# Reviewing a minibinder against a Zixibacteria acylphosphatase

An arginine sits just past a glycine-rich loop in this target, an acylphosphatase from the unclassified candidate division Zixibacteria. Together they form part of the site facing an 88-residue helical minibinder. All structures and binding outcomes here are computational predictions, not measurements.

Target sequence: MSIVGAVINVRGVVQGVGYRFWCLRRASALPIGGYVANLYDGSVEVAVEGDRGVVESFIKELKVGPSYASVTDVRVNWYDRLKGYKDFRIENKD

Starting binder: MLSKKEIKELFFDYLDEFLEKFGHKIPFNKPLLIFLAKKFRSDDSSNDEDLLDFMAFVMDELYDMKDKNKEIKRYYKIFKSFFKEFRN

Predicted complex (target, then binder):
Amino acid sequence: MSIVGAVINVRGVVQGVGYRFWCLRRASALPIGGYVANLYDGSVEVAVEGDRGVVESFIKELKVGPSYASVTDVRVNWYDRLKGYKDFRIENKD
Amino acid sequence: MLSKKEIKELFFDYLDEFLEKFGHKIPFNKPLLIFLAKKFRSDDSSNDEDLLDFMAFVMDELYDMKDKNKEIKRYYKIFKSFFKEFRN
Repeated sequence: MSIVGAVINVRGVVQGVGYRFWCLRRASALPIGGYVANLYDGSVEVAVEGDRGVVESFIKELKVGPSYASVTDVRVNWYDRLKGYKDFRIENKD
Repeated sequence: MLSKKEIKELFFDYLDEFLEKFGHKIPFNKPLLIFLAKKFRSDDSSNDEDLLDFMAFVMDELYDMKDKNKEIKRYYKIFKSFFKEFRN
């Protein structure tokens, strides 16, 4: 079992299209923790921790997004020192 | 012309009606939808961006079912009209 962490930046038409709530719905069905947040630059930031295979599958879903989103770029930064997220939440970066 | 407050109230009235009629038939996270609906309805401090994002999420949840059920398609069209009007 390999537990990994990643911070993902999602770019495109991704705010105001249901992306954060879509992430919450998808993550709620998976054994992962983390958050999703809108950033001031119009992108969405996602943090995720869990089993490597589950996290990789979740990242594949992030590249698609909900029906009204248009994802044009996804940047993944893996990390080893886990934060220990207990659940997955929508966060405000204001 | 409807205000954003009136659109919000109507949207959630129709969402309540939809969940009562179809919530048991639709394979989605009904408890999450009910919780969020109650939160947005009671919390005037929610910003328009979060509410717009939630409206889009509701439409996405109906997207696959709207072509299989004409009454669900009616609700989808209703939610979409509120979403478009709220964006203005």

Every substitution is made in the binder, and each variant is built on and compared with the running best, initially the starting design.

## 1. Y63G

Binder Y63, in helix 3, rests against target S67. With glycine in its place, the design is predicted to bind worse, and the substitution is dropped. No reliable pose emerges. Losing the ring may remove useful contact, and glycine may also loosen the helix.

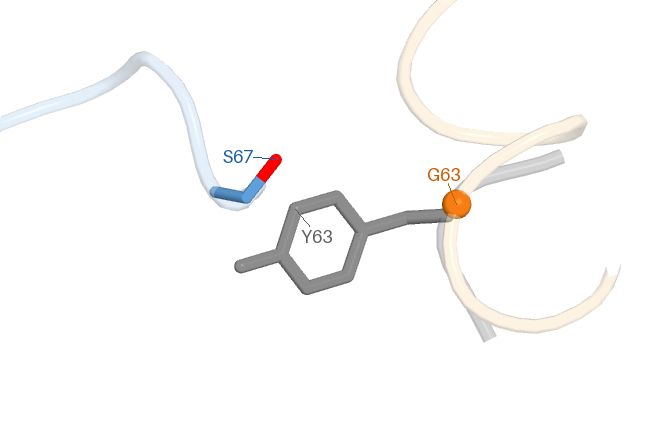
Y63G beside target S67, with the old side chain in gray, the new one in orange and target residues in blue. The close-ups each come from a single predicted structure, whose polar contacts are dashed; the text follows the consensus of the predictions, so the two can differ.

## 2. D53E/Y63W

Binder D53, in helix 3, hydrogen-bonds to the backbone of target V17, G18 and Y19, forms a salt bridge with R20, and touches G16, G18 and F21. Binder Y63 meets target S67. The pair is predicted to bind worse and is discarded. The pose is uncertain, and either larger side chain could be responsible.

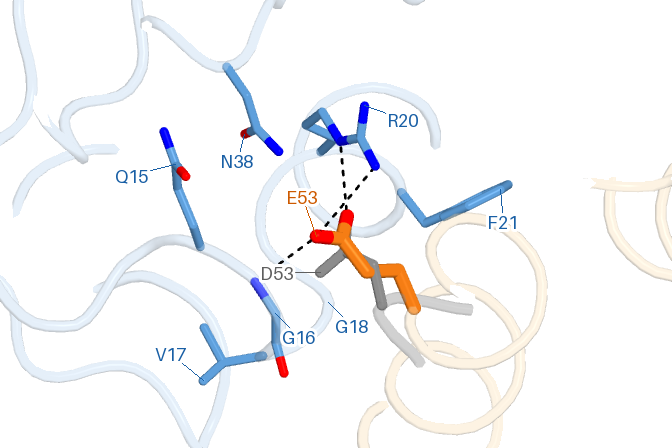
D53E with target Q15 to G18, R20, F21 and N38.

## 3. N29D

Binder N29, in helix 2, only grazes target S28. The variant is predicted to bind better and becomes the running best. D29 lightly touches target R25, while binder D53 loses its contact with target G16. A negative charge near the arginine may help, although no salt bridge appears.

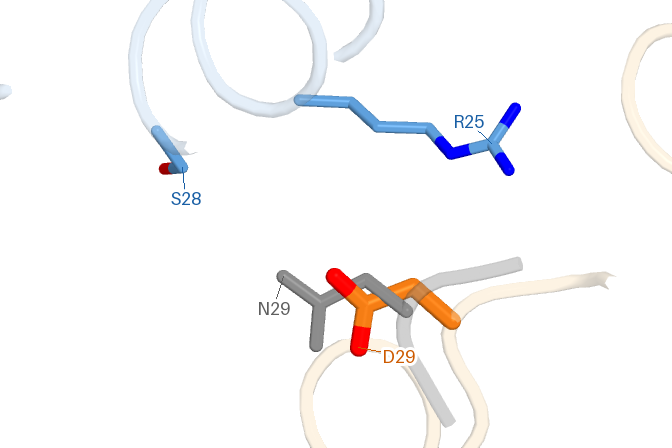
N29D near target R25 and S28.

## 4. L32F

In the running best, binder L32 in helix 2 lies against target R25. Phenylalanine is predicted to bind about as well, so leucine stays. The ring meets target L24 instead, perhaps trading one contact for another of similar value.

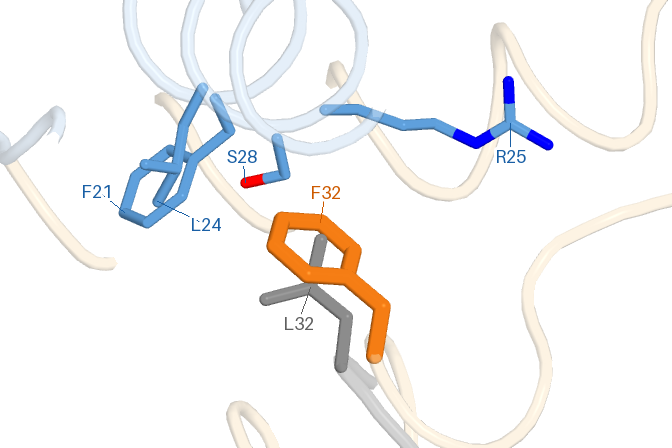
L32F with target F21, L24, R25 and S28.

## 5. F57W/E61R

In helix 3, binder F57 nestles among target F21, W22 and R25, and binder E61 forms a salt bridge with R25. This variant is predicted to bind far worse and is rejected. It has no dependable pose. Tryptophan could crowd the site and arginine could repel R25, but the two effects cannot be separated.

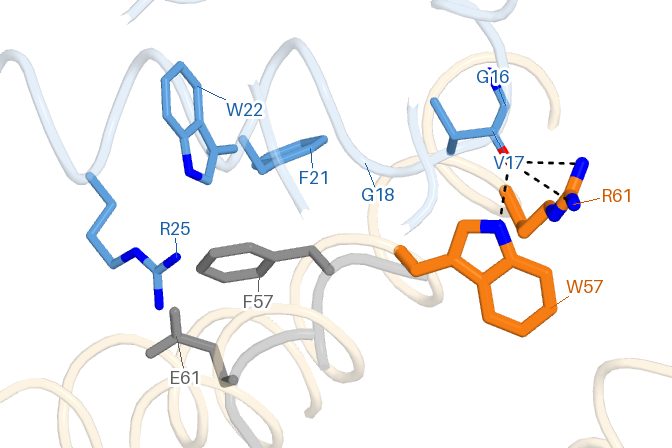
F57W/E61R with target G16 to G18, F21, W22 and R25.

## 6. F54T

Binder F54, also in helix 3, leans on target F21. With threonine, the design is predicted to bind far worse, so F54 remains. The model cannot place the variant reliably. A small polar side chain probably cannot replace the ring's hydrophobic contact.

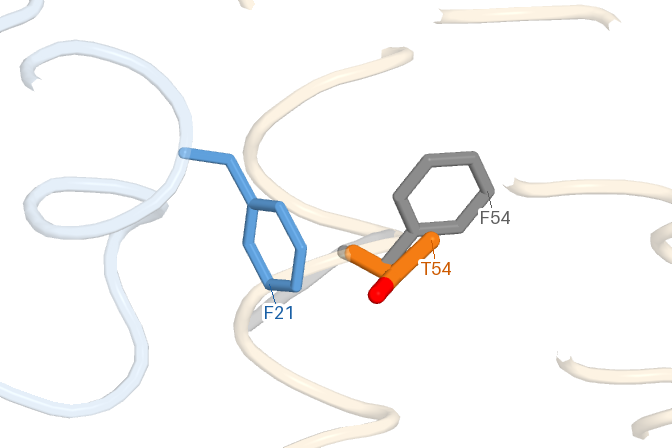
F54T beside target F21, with the variant overlaid on the earlier design's pose.

## 7. D53E

This time only binder D53 changes. It bonds to the backbone of target V17 and G18, pairs with R20, and touches G18 and F21. The variant is predicted to bind worse and is set aside, again without a trustworthy pose. Because the charge is unchanged, the likely problem is reach: an extra methylene may push the carboxylate out of register with the loop.

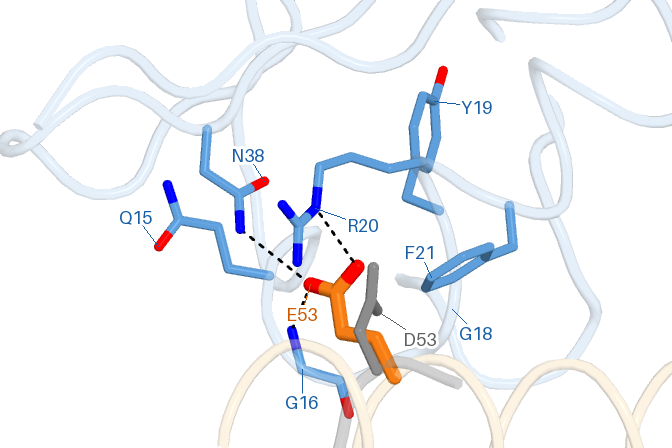
D53E with target Q15, G16, G18 to F21 and N38.

## 8. F28E/Y76F

Binder F28, in a loop, brushes target R25, and binder Y76, in helix 4, hydrogen-bonds to target Y68. Together the substitutions are predicted to bind better, and both are carried forward. E28 makes no persistent target contact, but neighboring D29 now lies against target R25 and forms a salt bridge with it. F76 keeps a nonpolar contact with target Y68. The new salt bridge may explain the gain, though this variant alone cannot credit either substitution.

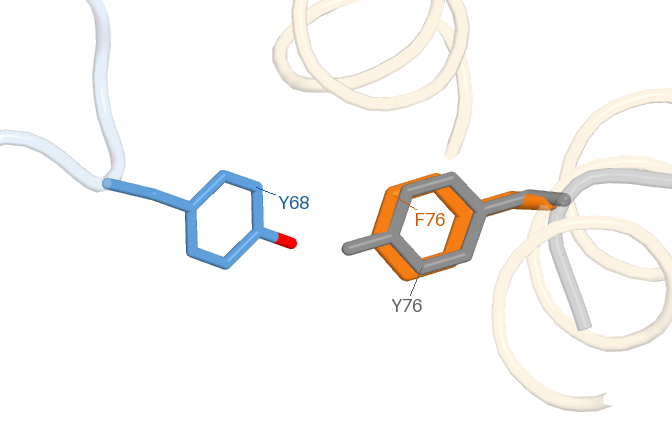
Y76F beside target Y68.

## 9. F76Y

Binder F76, resting against target Y68, reverts to tyrosine. Predicted binding is essentially unchanged, and F76 stays. The hydrogen bond to Y68 returns with no evident benefit, which suggests that F28E supplied most of the previous gain.

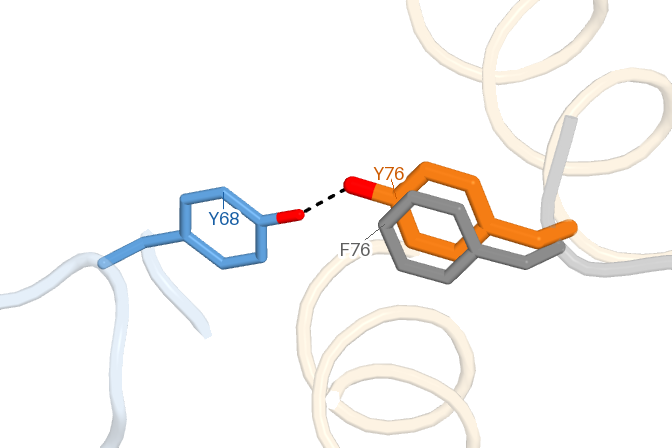
F76Y beside target Y68.

## 10. D50W

Binder D50, in helix 3, forms a salt bridge with target R20. The tryptophan variant is predicted to bind far worse and is not kept. No credible pose results. The substitution removes a charge partner for R20 and adds considerable bulk, and either could hurt.

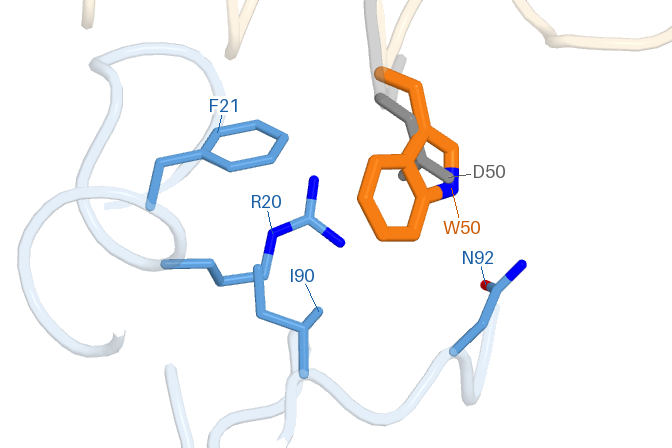
D50W with target R20, F21, I90 and N92.

## 11. D53M/A56L

Binder D53 engages the target's glycine-rich loop and R20, while binder A56, a helical turn away, touches target V17. The pair is predicted to bind far worse and is discarded. Its pose is unresolved. Methionine cannot reproduce the carboxylate's polar bonds, and leucine may crowd V17, but their shares of the loss are unknown.

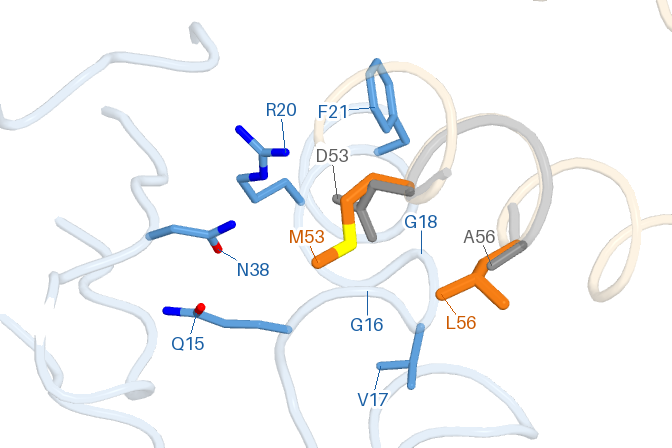
D53M/A56L, overlaid on the earlier design's pose, with target Q15 to G18, R20, F21 and N38.

## 12. L32F

Binder L32 still lies against target R25, and the substitution from variant 4 is repeated with E28 and F76 present. Now the design is predicted to bind far better, and it becomes the running best. F32 contacts both target L24 and R25, and binder D53 gains a hydrogen bond to the backbone of target R20. The nearby acids may hold R25 where the ring can reach it along with L24, so the value of this substitution seems to depend on its surroundings.

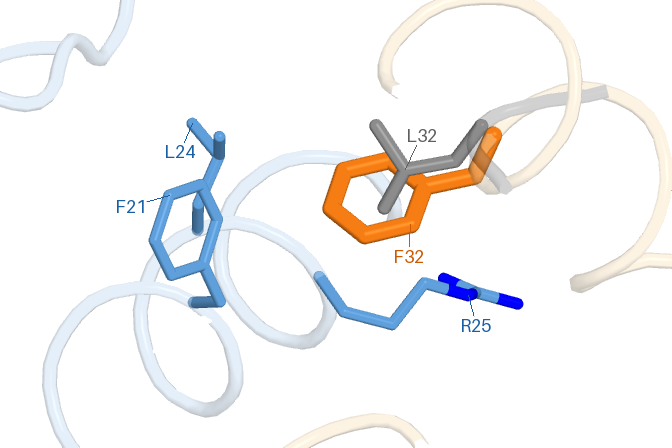
L32F with target F21, L24 and R25.

## 13. F83M

Binder F83, in helix 4, makes only glancing contact with target G16. Methionine is predicted to bind much the same and is not adopted. It has no lasting target contact, suggesting that the phenylalanine's light touch contributes little.

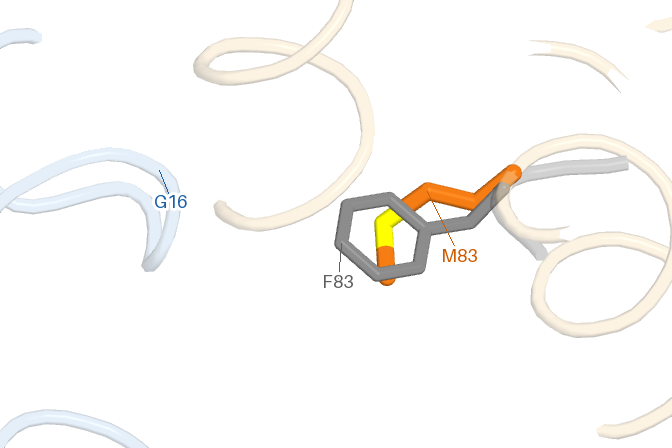
F83M near target G16.

## 14. L10I/E49D

Binder L10, in helix 1, has no regular target contact. Binder E49, in helix 3, hydrogen-bonds to target N38 and, through its own backbone, to R20. Predicted binding hardly moves, and neither substitution is kept. I10 also stays clear of the target, while the shorter D49 retains the backbone bond but loses N38. That bond therefore appears dispensable.

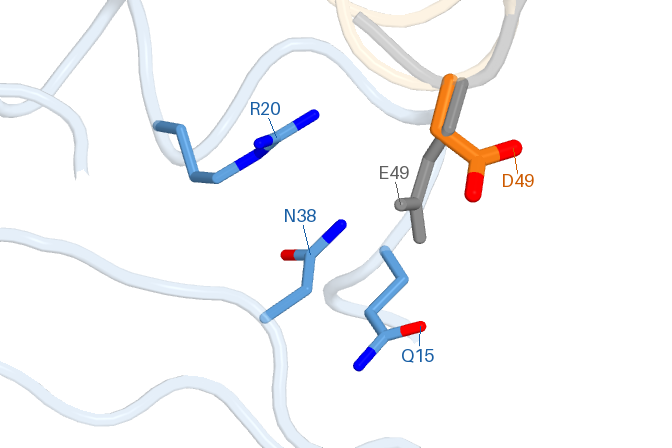
E49D with target Q15, R20 and N38.

## 15. D60E/F76I

Binder D60, in helix 3, touches target P66 and hydrogen-bonds to the side chain and backbone of S67. Binder F76 now only skims target Y68. The variant is predicted to bind far worse and is rejected.

E60 keeps those interactions and also presses against S67, but I76 loses touch with the target. Binder Y63 parts from target S67 and Y68, and binder D29 no longer nestles against target R25. Either substitution might unsettle the wider interface.

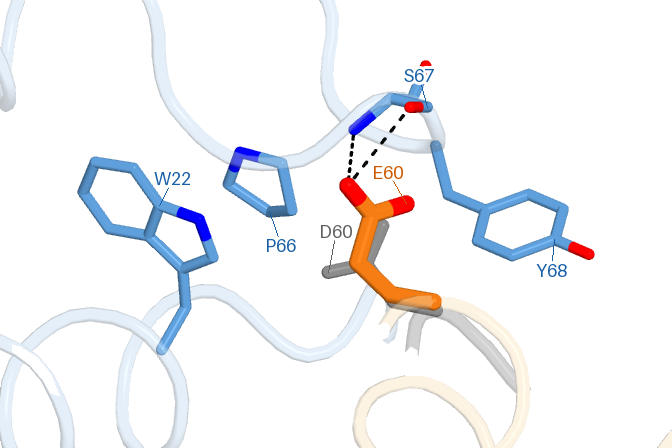
D60E with target W22, P66, S67 and Y68.

## 16. E28G

In the running best, binder E28 has a salt bridge of its own with target R25. With glycine, the design is predicted to bind far worse, so E28 remains. G28 only brushes R25, and binder D53 loses its bond to the backbone of target R20. The missing charge is a likely cause, possibly compounded by a more flexible loop.

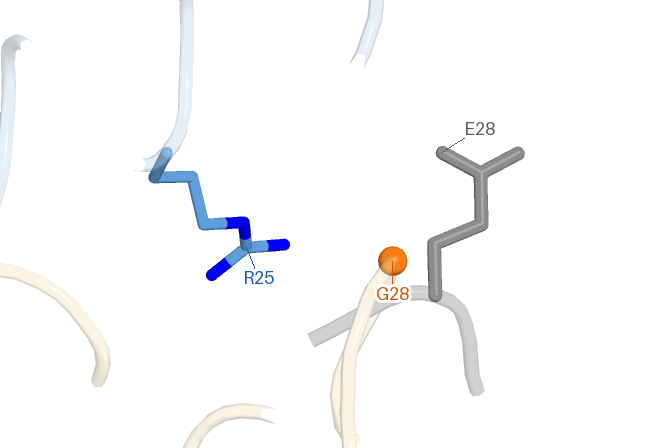
E28G beside target R25.

## 17. N69D/F83W

Binder N69 sits in a loop with no sustained target contact, and binder F83 grazes target G16. The pair is predicted to bind better, and both substitutions are kept.

D69 remains away from the target, while W83 hydrogen-bonds to the backbone of target G16. Binder L52 gains contact with G16, binder D53 bonds to its backbone, and binder F76 settles against target Y68. The indole NH offers a donor that phenylalanine and methionine lack, a plausible source of the gain, although a contribution from D69 cannot be excluded.

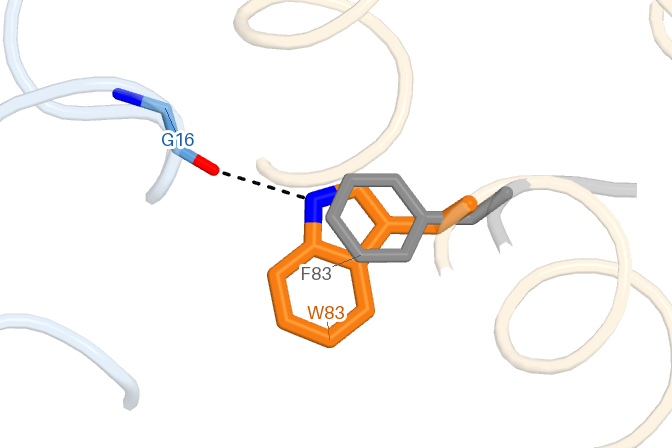
F83W beside target G16.

## The resulting design

The best design overall carries F28E/N29D/L32F/N69D/Y76F/F83W. It is predicted to bind far better than the starting binder, with a confidently modelled interface.

Final binder: MLSKKEIKELFFDYLDEFLEKFGHKIPEDKPFLIFLAKKFRSDDSSNDEDLLDFMAFVMDELYDMKDKDKEIKRYFKIFKSFWKEFRN

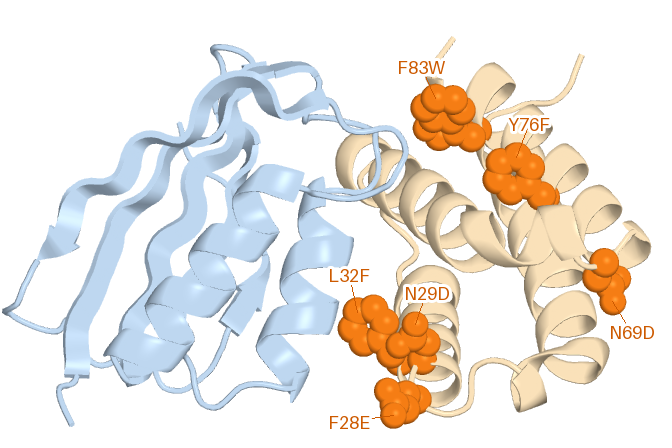
The final complex, with the target in pale blue, the binder in pale orange and side chains that differ from the start as orange spheres.

## What this target wants

The predictions favor a short carboxylate at binder position 53, bonding to the backbone of target G16, V17, G18 and R20, with binder D50 as another charge partner for R20. They also favor hydrophobic cover for target F21, supplied by binder L36, F40, F54 and F57.

Around target R25, the favored combination is acids at binder positions 28 and 29 with phenylalanine at 32, which also reaches target L24. At target P66 to Y68, the best design uses binder D60 for hydrogen bonds and Y63 for contact, with either phenylalanine or tyrosine at 76. Tryptophan at binder position 83 can add a bond to target G16.

The predictions argue against lengthening binder D53, putting tryptophan at 50 or threonine at 54, and using glycine at 28 or 63. F57W/E61R, D53M/A56L and D60E/F76I are also disfavored, though only as pairs.